Design review of a minibinder for an RTX toxin-activating lysine-acyltransferase

The starting design is a 92-residue minibinder with four helices and an extended N-terminal tail, set against an RTX toxin-activating lysine-acyltransferase from Enterobacterales.

Starting design: MKRKKKEELSDIAKAFILFFSAFMKIRRAKSYEEAEKIFDEMIEVLKELGINFDIDDIEDFYKEAAEENEEFKEDFNLLLKLIEEYKKRKKQ

Target, possibly one domain of the full protein: MSEWQQRILPSFELNQFCYYEDEHGHPIAFCNWAFLSEQNRDELLSGERELIHTDWRSGPHIFFPEMIAPFGHGREVARDLRRRVFLPWKGQKACTVRGKLDVQNNRCIRQVQWFFV

Predicted structure:
């Protein structure tokens, strides 16, 4: 099963995503989230394994598989997430993992990022 | 900025979302061959999900994005090259 099928499709099925367009109907941002058990979160943050469909509602810990805002709308999306989408979870920690190419060593560096909703 | 709900997702919106995900991976690709593999995998997912879309709509958007965003222009142009090659393969 493809990475897209495990990292995007469950969010559509569970309605655990936000997709944003501008006033002209052009796409500007997409993000999704899973609610993980502590064990599942720790395994995913460590890089031991990839996200699977059964992870997505396994516990209370918020993890964002995809956070994509390539046109400068990151601040607006973050505000909408905090003020509307995650208001019931206000003050909880959330996390994501970003992949980054280290061109000097020709390898991918994983960066865990923590923030509050 | 307009948020779209699950029931409001058209096929073209789903295609844009998958192209967003692919774009982020392609930006990190180490070679054109790796980028092409990522692109082809995304296309196969669209087919498996039965998502019908007009590639010209996606191309038009990314052409505009490349003109408007100098910082990421090279990344958008790589995706546009992959779209153009995809269109050539479909004409066979």
């Amino acid at each position: 099963m493809s990475e897209w099928q495990q990292r995007i499709l469950p969010s559509f099925e569970l309605n655990q995503f936000c997709y944003y367009e501008d006033e002209h109907g052009h796409p500007i941002a997409f993000c999704n989230w899973a609610f993980l058990s502590e064990q599942n979160r720790d395994e995913l943050l460590s890089g031991e394994r990839e996200l699977i469909h059964t992870d997505w509602r396994s516990g209370p810990h918020i993890f964002f598989p995809e956070m994509i805002a390539p046109f400068g709308h990151g601040r607006e999306v973050a505000r909408d997430l905090r003020r509307r989408v995650f208001l019931p979870w206000k003050g909880q920690k959330a996390c994501t993992v970003r992949g980054k190419l280290d061109v000097q060593n020709n390898r991918c560096i994983r960066q865990v990022q923590w923030f509050f909703v | 900025m307009k948020r779209k709900k699950k029931e409001e997702l058209s096929d073209i919106a789903k295609a844009f979302i998958l192209f967003f995900s692919a774009f982020m991976k392609i930006r990190r690709a180490k070679s054109y061959e790796e980028a092409e593999k990522i692109f082809d995998e995304m296309i196969e997912v669209l087919k498996e999900l039965g998502i019908n879309f007009d590639i010209d709509d996606i191309e038009d958007f990314y052409k505009e994005a490349a003109e408007e965003n100098e910082e990421f222009k090279e990344d958008f142009n790589l995706l546009l090259k992959l779209i153009e090659e995809y269109k050539k393969r479909k004409k066979q």

The binder's tail runs along the target strand carrying Y19 and E21, making backbone hydrogen bonds to both. Helix 1 lays binder I17 and F20 on a largely hydrophobic surface, helices 1 and 2 surround target W4, and helices 3 and 4 reach target F71. All structures and binding outcomes here are computed predictions, not measurements.

Round 1 changes A to H at position 22 and E to D at position 41, and the model expects binding to fall sharply. Both original residues rest against target W4. A bulky imidazole and a shortened acid may fit poorly around that ring, but the variant has no reliable pose to show it. The starting design stays.

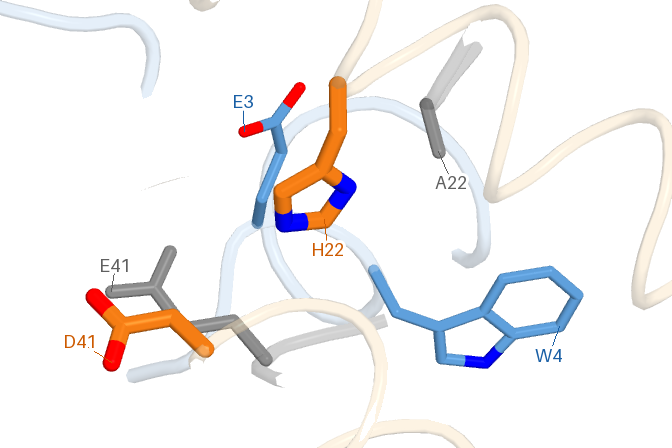
A to H at position 22 and E to D at position 41 near target E3 and W4, with old side chains gray, new ones orange and target residues blue. Only one of the repeated predictions is pictured each time, with dashes for its possible hydrogen bonds; the text counts only contacts that most of the models share.

With L to I at position 9 and V to F at position 45 introduced in round 2, predicted affinity holds about steady. Binder I9 keeps target F17 and Y19 but loses F12, while binder F45 stays on target W4 and also reaches Q5. Both sites seem to tolerate another hydrophobic shape. Neither mutation is kept.

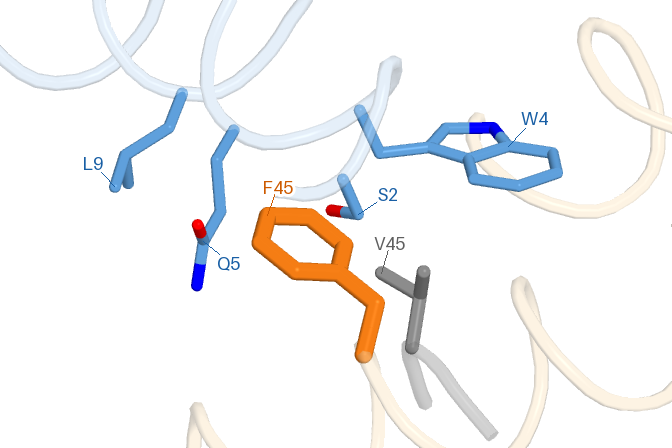
V to F at position 45, beside target W4, Q5 and L9.

With round 3's I to W at position 17 and N to A at position 69 in place, the target is predicted to be engaged far worse than by the best design so far. Binder I17 sits among target F12, Y19 and F30, whereas binder N69 only grazes target P70. Crowding by tryptophan is a plausible cause, though no dependable pose emerges.

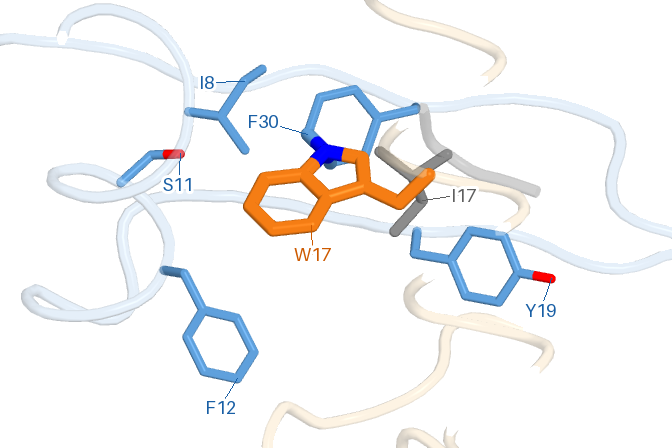
I to W at position 17, among target F12, Y19 and F30.

In round 4, L to V at position 18 and S to N at position 21 make the modelled binding much worse. The shorter valine no longer reaches target I8. The asparagine trades serine's hydrogen bond to target W4 for one to E66, and binder K25, I38 and E41 all come off W4. This suggests that a new polar contact is poor compensation for loosening the enclosure of the tryptophan.

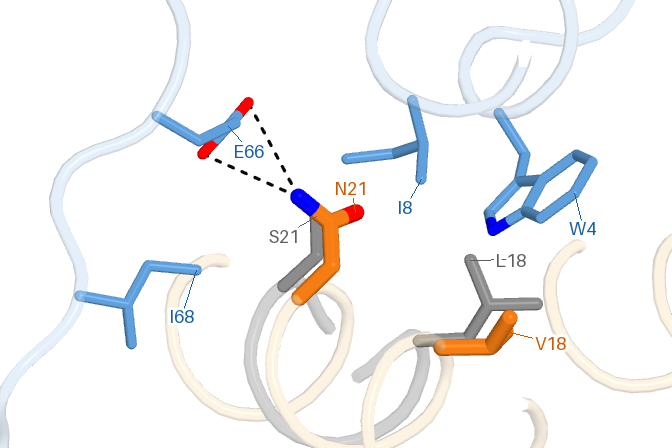
S to N at position 21 and L to V at position 18, with target W4, I8 and E66.

Round 5's A to V at position 13 and E to Q at position 48 appear unfavorable to predicted binding. Binder V13 still touches target Y19, and binder Q48 keeps the hydrogen bond to target Q5. Binder L9 loses Y19, perhaps displaced by the branched valine, but the contacts explain little else.

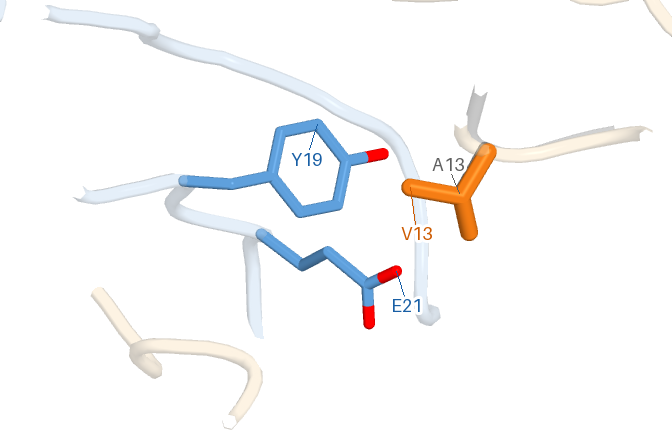
A to V at position 13, next to target Y19 and E21.

Were the binder to take on round 6's K to R at position 25, I to T at position 38, V to H at position 45 and F to L at position 61, the expected result would be a large loss of binding. The first three original residues line target W4, with binder K25 also pairing with target E3, and binder F61 covers target H26, P27 and F71. Making the tryptophan's surroundings more polar may be costly, but the model cannot place this variant with any certainty.

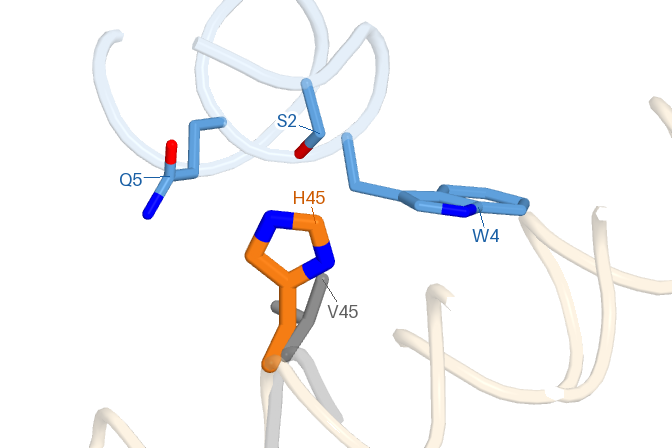
V to H at position 45, near target S2, W4 and Q5.

For round 7's R to Q at position 3, S to D at position 21, A to E at position 22 and K to Y at position 25, the model expects a steep drop in binding. Glutamine removes a positive charge from beside target R84. However, binder D21 gives up the hydrogen bond to target W4 and sits near the like-charged target E66, binder E22 puts an acid against W4, and binder Y25 cannot form the salt bridge to target E3. Added negative charge probably suits this acidic neighborhood badly.

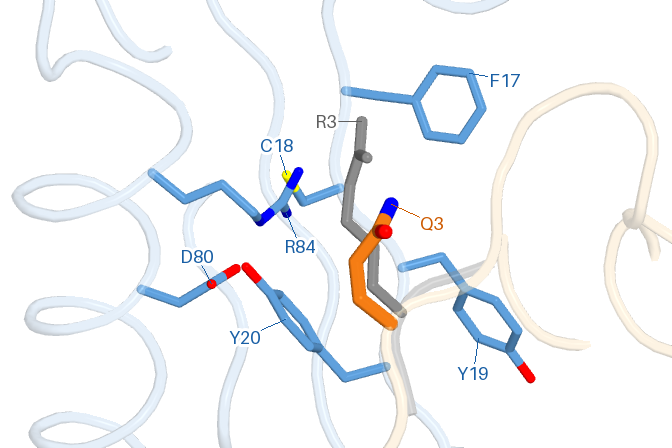
R to Q at position 3, with target Y20, D80 and R84.

Round 8 introduces K to Q at position 2, K to N at position 6, F to R at position 16 and E to W at position 41, and computed affinity falls. Binder Q2 keeps the backbone bond to target E21, binder R16 adds a salt bridge to E21, and binder W41 touches target S2 as well as W4. Against that, hydrogen bonds to target E13 and Q5 disappear, and binder A13 leaves target Y19. The gains seem not to cover the losses.

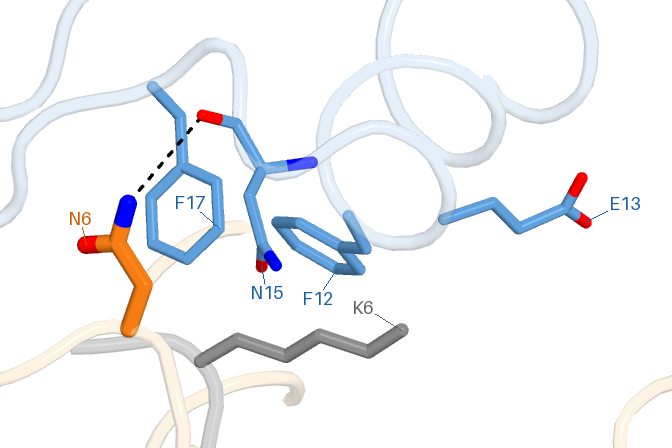
K to N at position 6, near target E13, N15 and F17.

With I to Q at position 17 and E to Q at position 41, round 9 is predicted to engage the target far less well. No trustworthy pose results. The mutation at 41, beside target W4, preserves the side chain's length, so the likelier problem is a polar amide where isoleucine meets the rings of target F12, Y19 and F30.

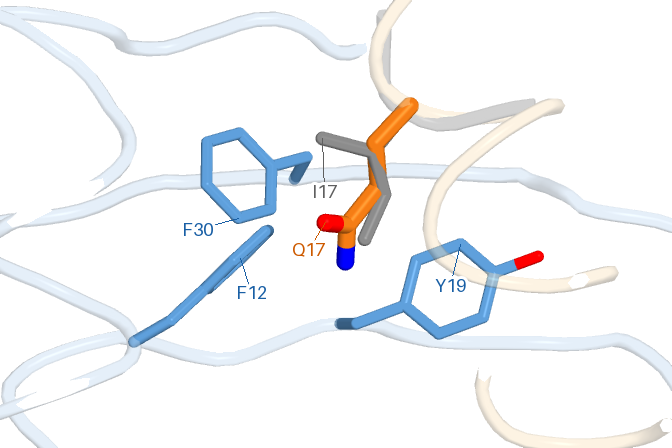
I to Q at position 17, laid onto the earlier design's pose, with target F12, Y19 and F30.

In round 10, K to R at position 4 and L to M at position 18 leave modelled binding essentially unchanged. Arginine reproduces lysine's backbone bond to target Y19 and salt bridge to E21. Methionine, like leucine, is long enough to span target W4 and I8. The starting design remains the best design so far.

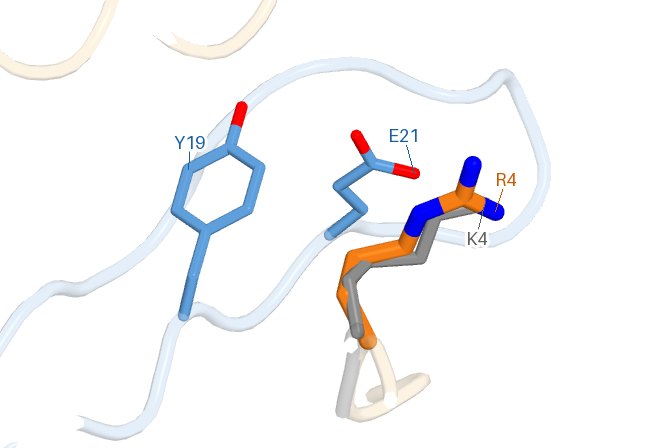
K to R at position 4, against target Y19 and E21.

Round 11's F to I at position 16 and S to Y at position 21 look strongly unfavorable to predicted binding. Binder I16 still rests on target P27. The tyrosine spreads over target W4, I8 and E66 without serine's hydrogen bond, and binder K25 and I38 lose W4. All three replacements for S21 are larger and lack that bond, which points to a need for a small polar residue, although none is tested alone.

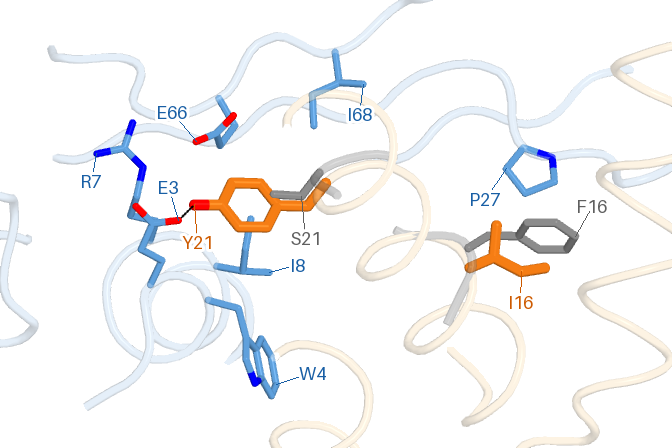
S to Y at position 21 and F to I at position 16, with target W4, I8, P27 and E66.

Taking on R to S at position 3 and A to M at position 22 in round 12 would bring no clear change in predicted binding. Serine replaces the like-charge encounter with target R84 by a hydrogen bond, while methionine only brushes target W4. Position 22 can evidently hold a longer, flexible side chain. Neither mutation is carried forward.

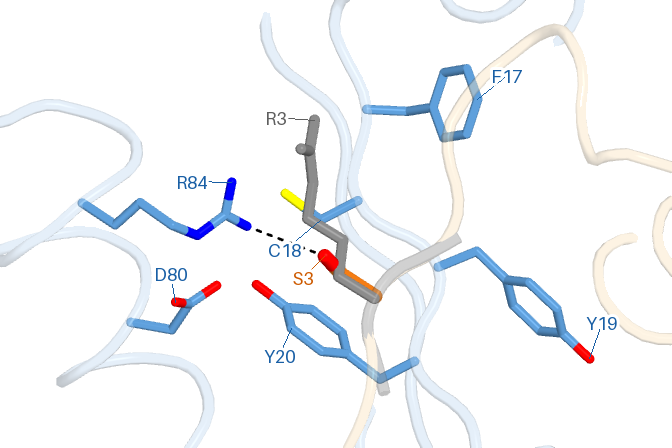
R to S at position 3, with target Y20 and R84.

For round 13's F to W at position 20, M to E at position 24, R to N at position 28 and L to R at position 49, the model expects much weaker binding. Binder W20 gains target F30 but loses F71, as does binder F76. Binder E24 and N28 let go of target I68 and G99, respectively. Binder R49 finds a salt bridge to target E13, apparently too little to offset the lost packing.

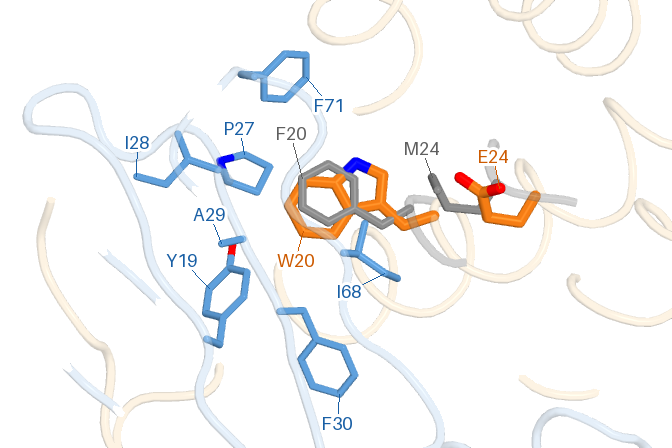
F to W at position 20 and M to E at position 24, with target F30, I68 and F71.

With N to H at position 69 and F to L at position 72 introduced in round 14, predicted affinity rises. Both old side chains merely skim target P70. Now histidine lies against target F71 and leucine settles on P70, so a closer fit to this hydrophobic loop probably explains the gain. Both mutations are carried forward in the new best design so far.

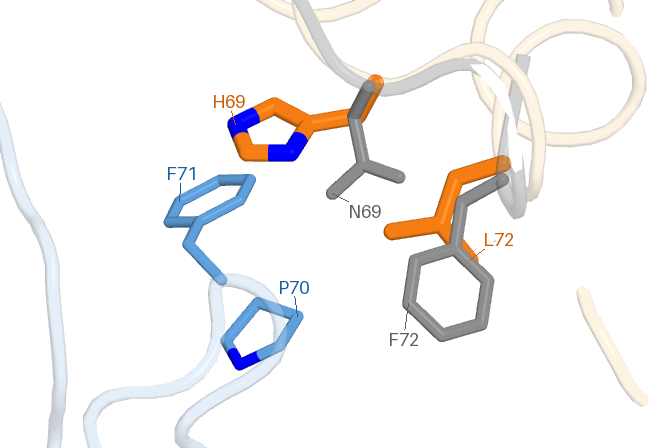
N to H at position 69 and F to L at position 72, at target P70 and F71.

With round 15's K to R at position 4 and L to K at position 72 in place, modelled engagement is about as good as in the best design so far. Arginine restores a salt bridge to target E21 that binder K4 no longer makes in that design. Binder K72 stays on target P70 and hydrogen bonds to its backbone. These polar additions bring no evident benefit and are not kept.

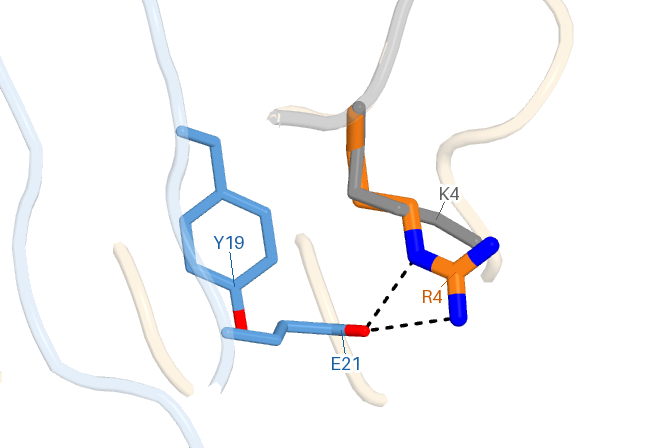
K to R at position 4, beside target Y19 and E21.

In round 16, K to R at position 14, F to W at position 20, K to S at position 25 and E to Q at position 64 make predicted binding far worse. Positions 14 and 64 lose only glancing contacts, with target F12 and H26. Tryptophan keeps phenylalanine's partners, so any harm from its bulk is not apparent in the contacts. The clearer loss is at binder S25, which drops the salt bridge to target E3 and hardly reaches W4.

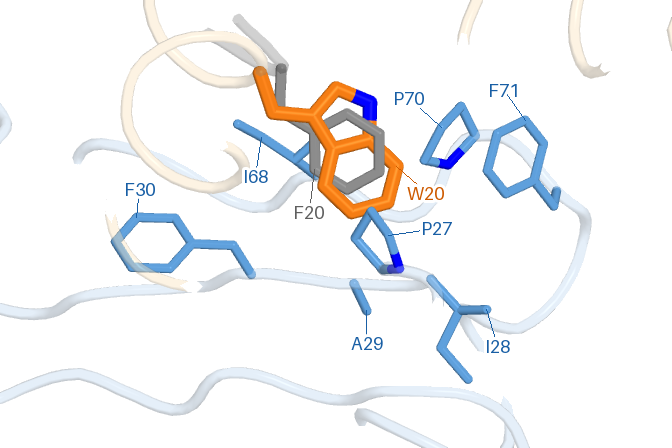
F to W at position 20, with target P27, I28, I68, P70 and F71.

Round 17's K to P at position 4, L to P at position 9, D to N at position 11 and F to L at position 20 appear favorable to predicted binding. Binder P4 gives up the backbone bond to target Y19 but still lies against Y19 and E21, and binder P9 keeps target F12, F17 and Y19. The prolines may stiffen the tail in a useful shape, even though binder K6 loses its contacts. Position 11 stays clear of the target. Binder L20 releases target P27 and I68 while holding I28, A29, P70 and F71. No single mutation can be credited, and all four are carried forward.

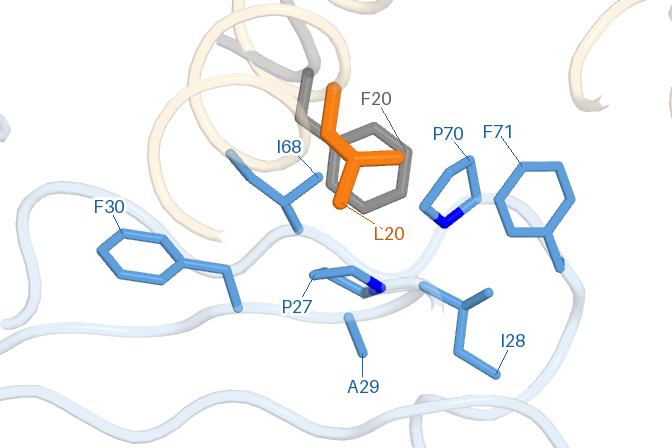
F to L at position 20, with target I28, A29, P70 and F71.

Were this design to take on round 18's P to T at position 4 and A to W at position 22, a large loss of binding would be expected. Threonine removes the proline ring from target Y19 and E21, and tryptophan replaces an alanine at the edge of target W4. No credible pose is found. Since methionine is tolerated at 22, any clash there may come from rigid bulk more than from length.

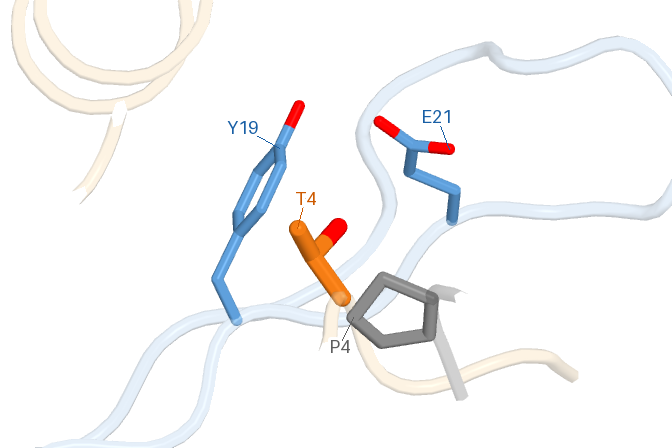
P to T at position 4, by target Y19 and E21.

The best design overall is that of round 17, which combines its four mutations with the two from round 14 and is predicted to bind far better than the start.

Final design: MKRPKKEEPSNIAKAFILFLSAFMKIRRAKSYEEAEKIFDEMIEVLKELGINFDIDDIEDFYKEAAEEHEELKEDFNLLLKLIEEYKKRKKQ

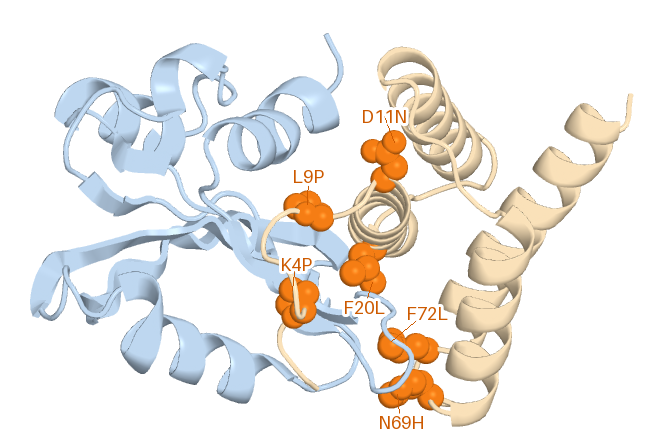
The whole final complex, with the target pale blue, the binder pale orange and side chains that differ from the start as orange spheres.

The predictions favor a binder that encloses target W4 and covers the adjoining hydrophobic surface, though every preference is inferred from mutations made in groups. Around W4, they favor serine at binder position 21 for its hydrogen bond, lysine at 25 to pair with target E3, leucine or methionine at 18, alanine or methionine at 22, and hydrophobic residues at 38, 42 and 45. Isoleucine at 17 suits target F12, Y19 and F30. Around target P70 and F71, the favored set is leucine at 20, methionine at 24, phenylalanine at 61 and 76, and histidine at 69, with leucine or lysine at 72. In the tail, prolines at 4 and 9 fit against target Y19, while position 2 keeps its backbone bond to target E21.

The predictions argue against tryptophan or glutamine at binder position 17, tryptophan at 20, anything larger than serine at 21, and rings or an acid at 22. They also discourage trading hydrophobic packing for extra salt bridges.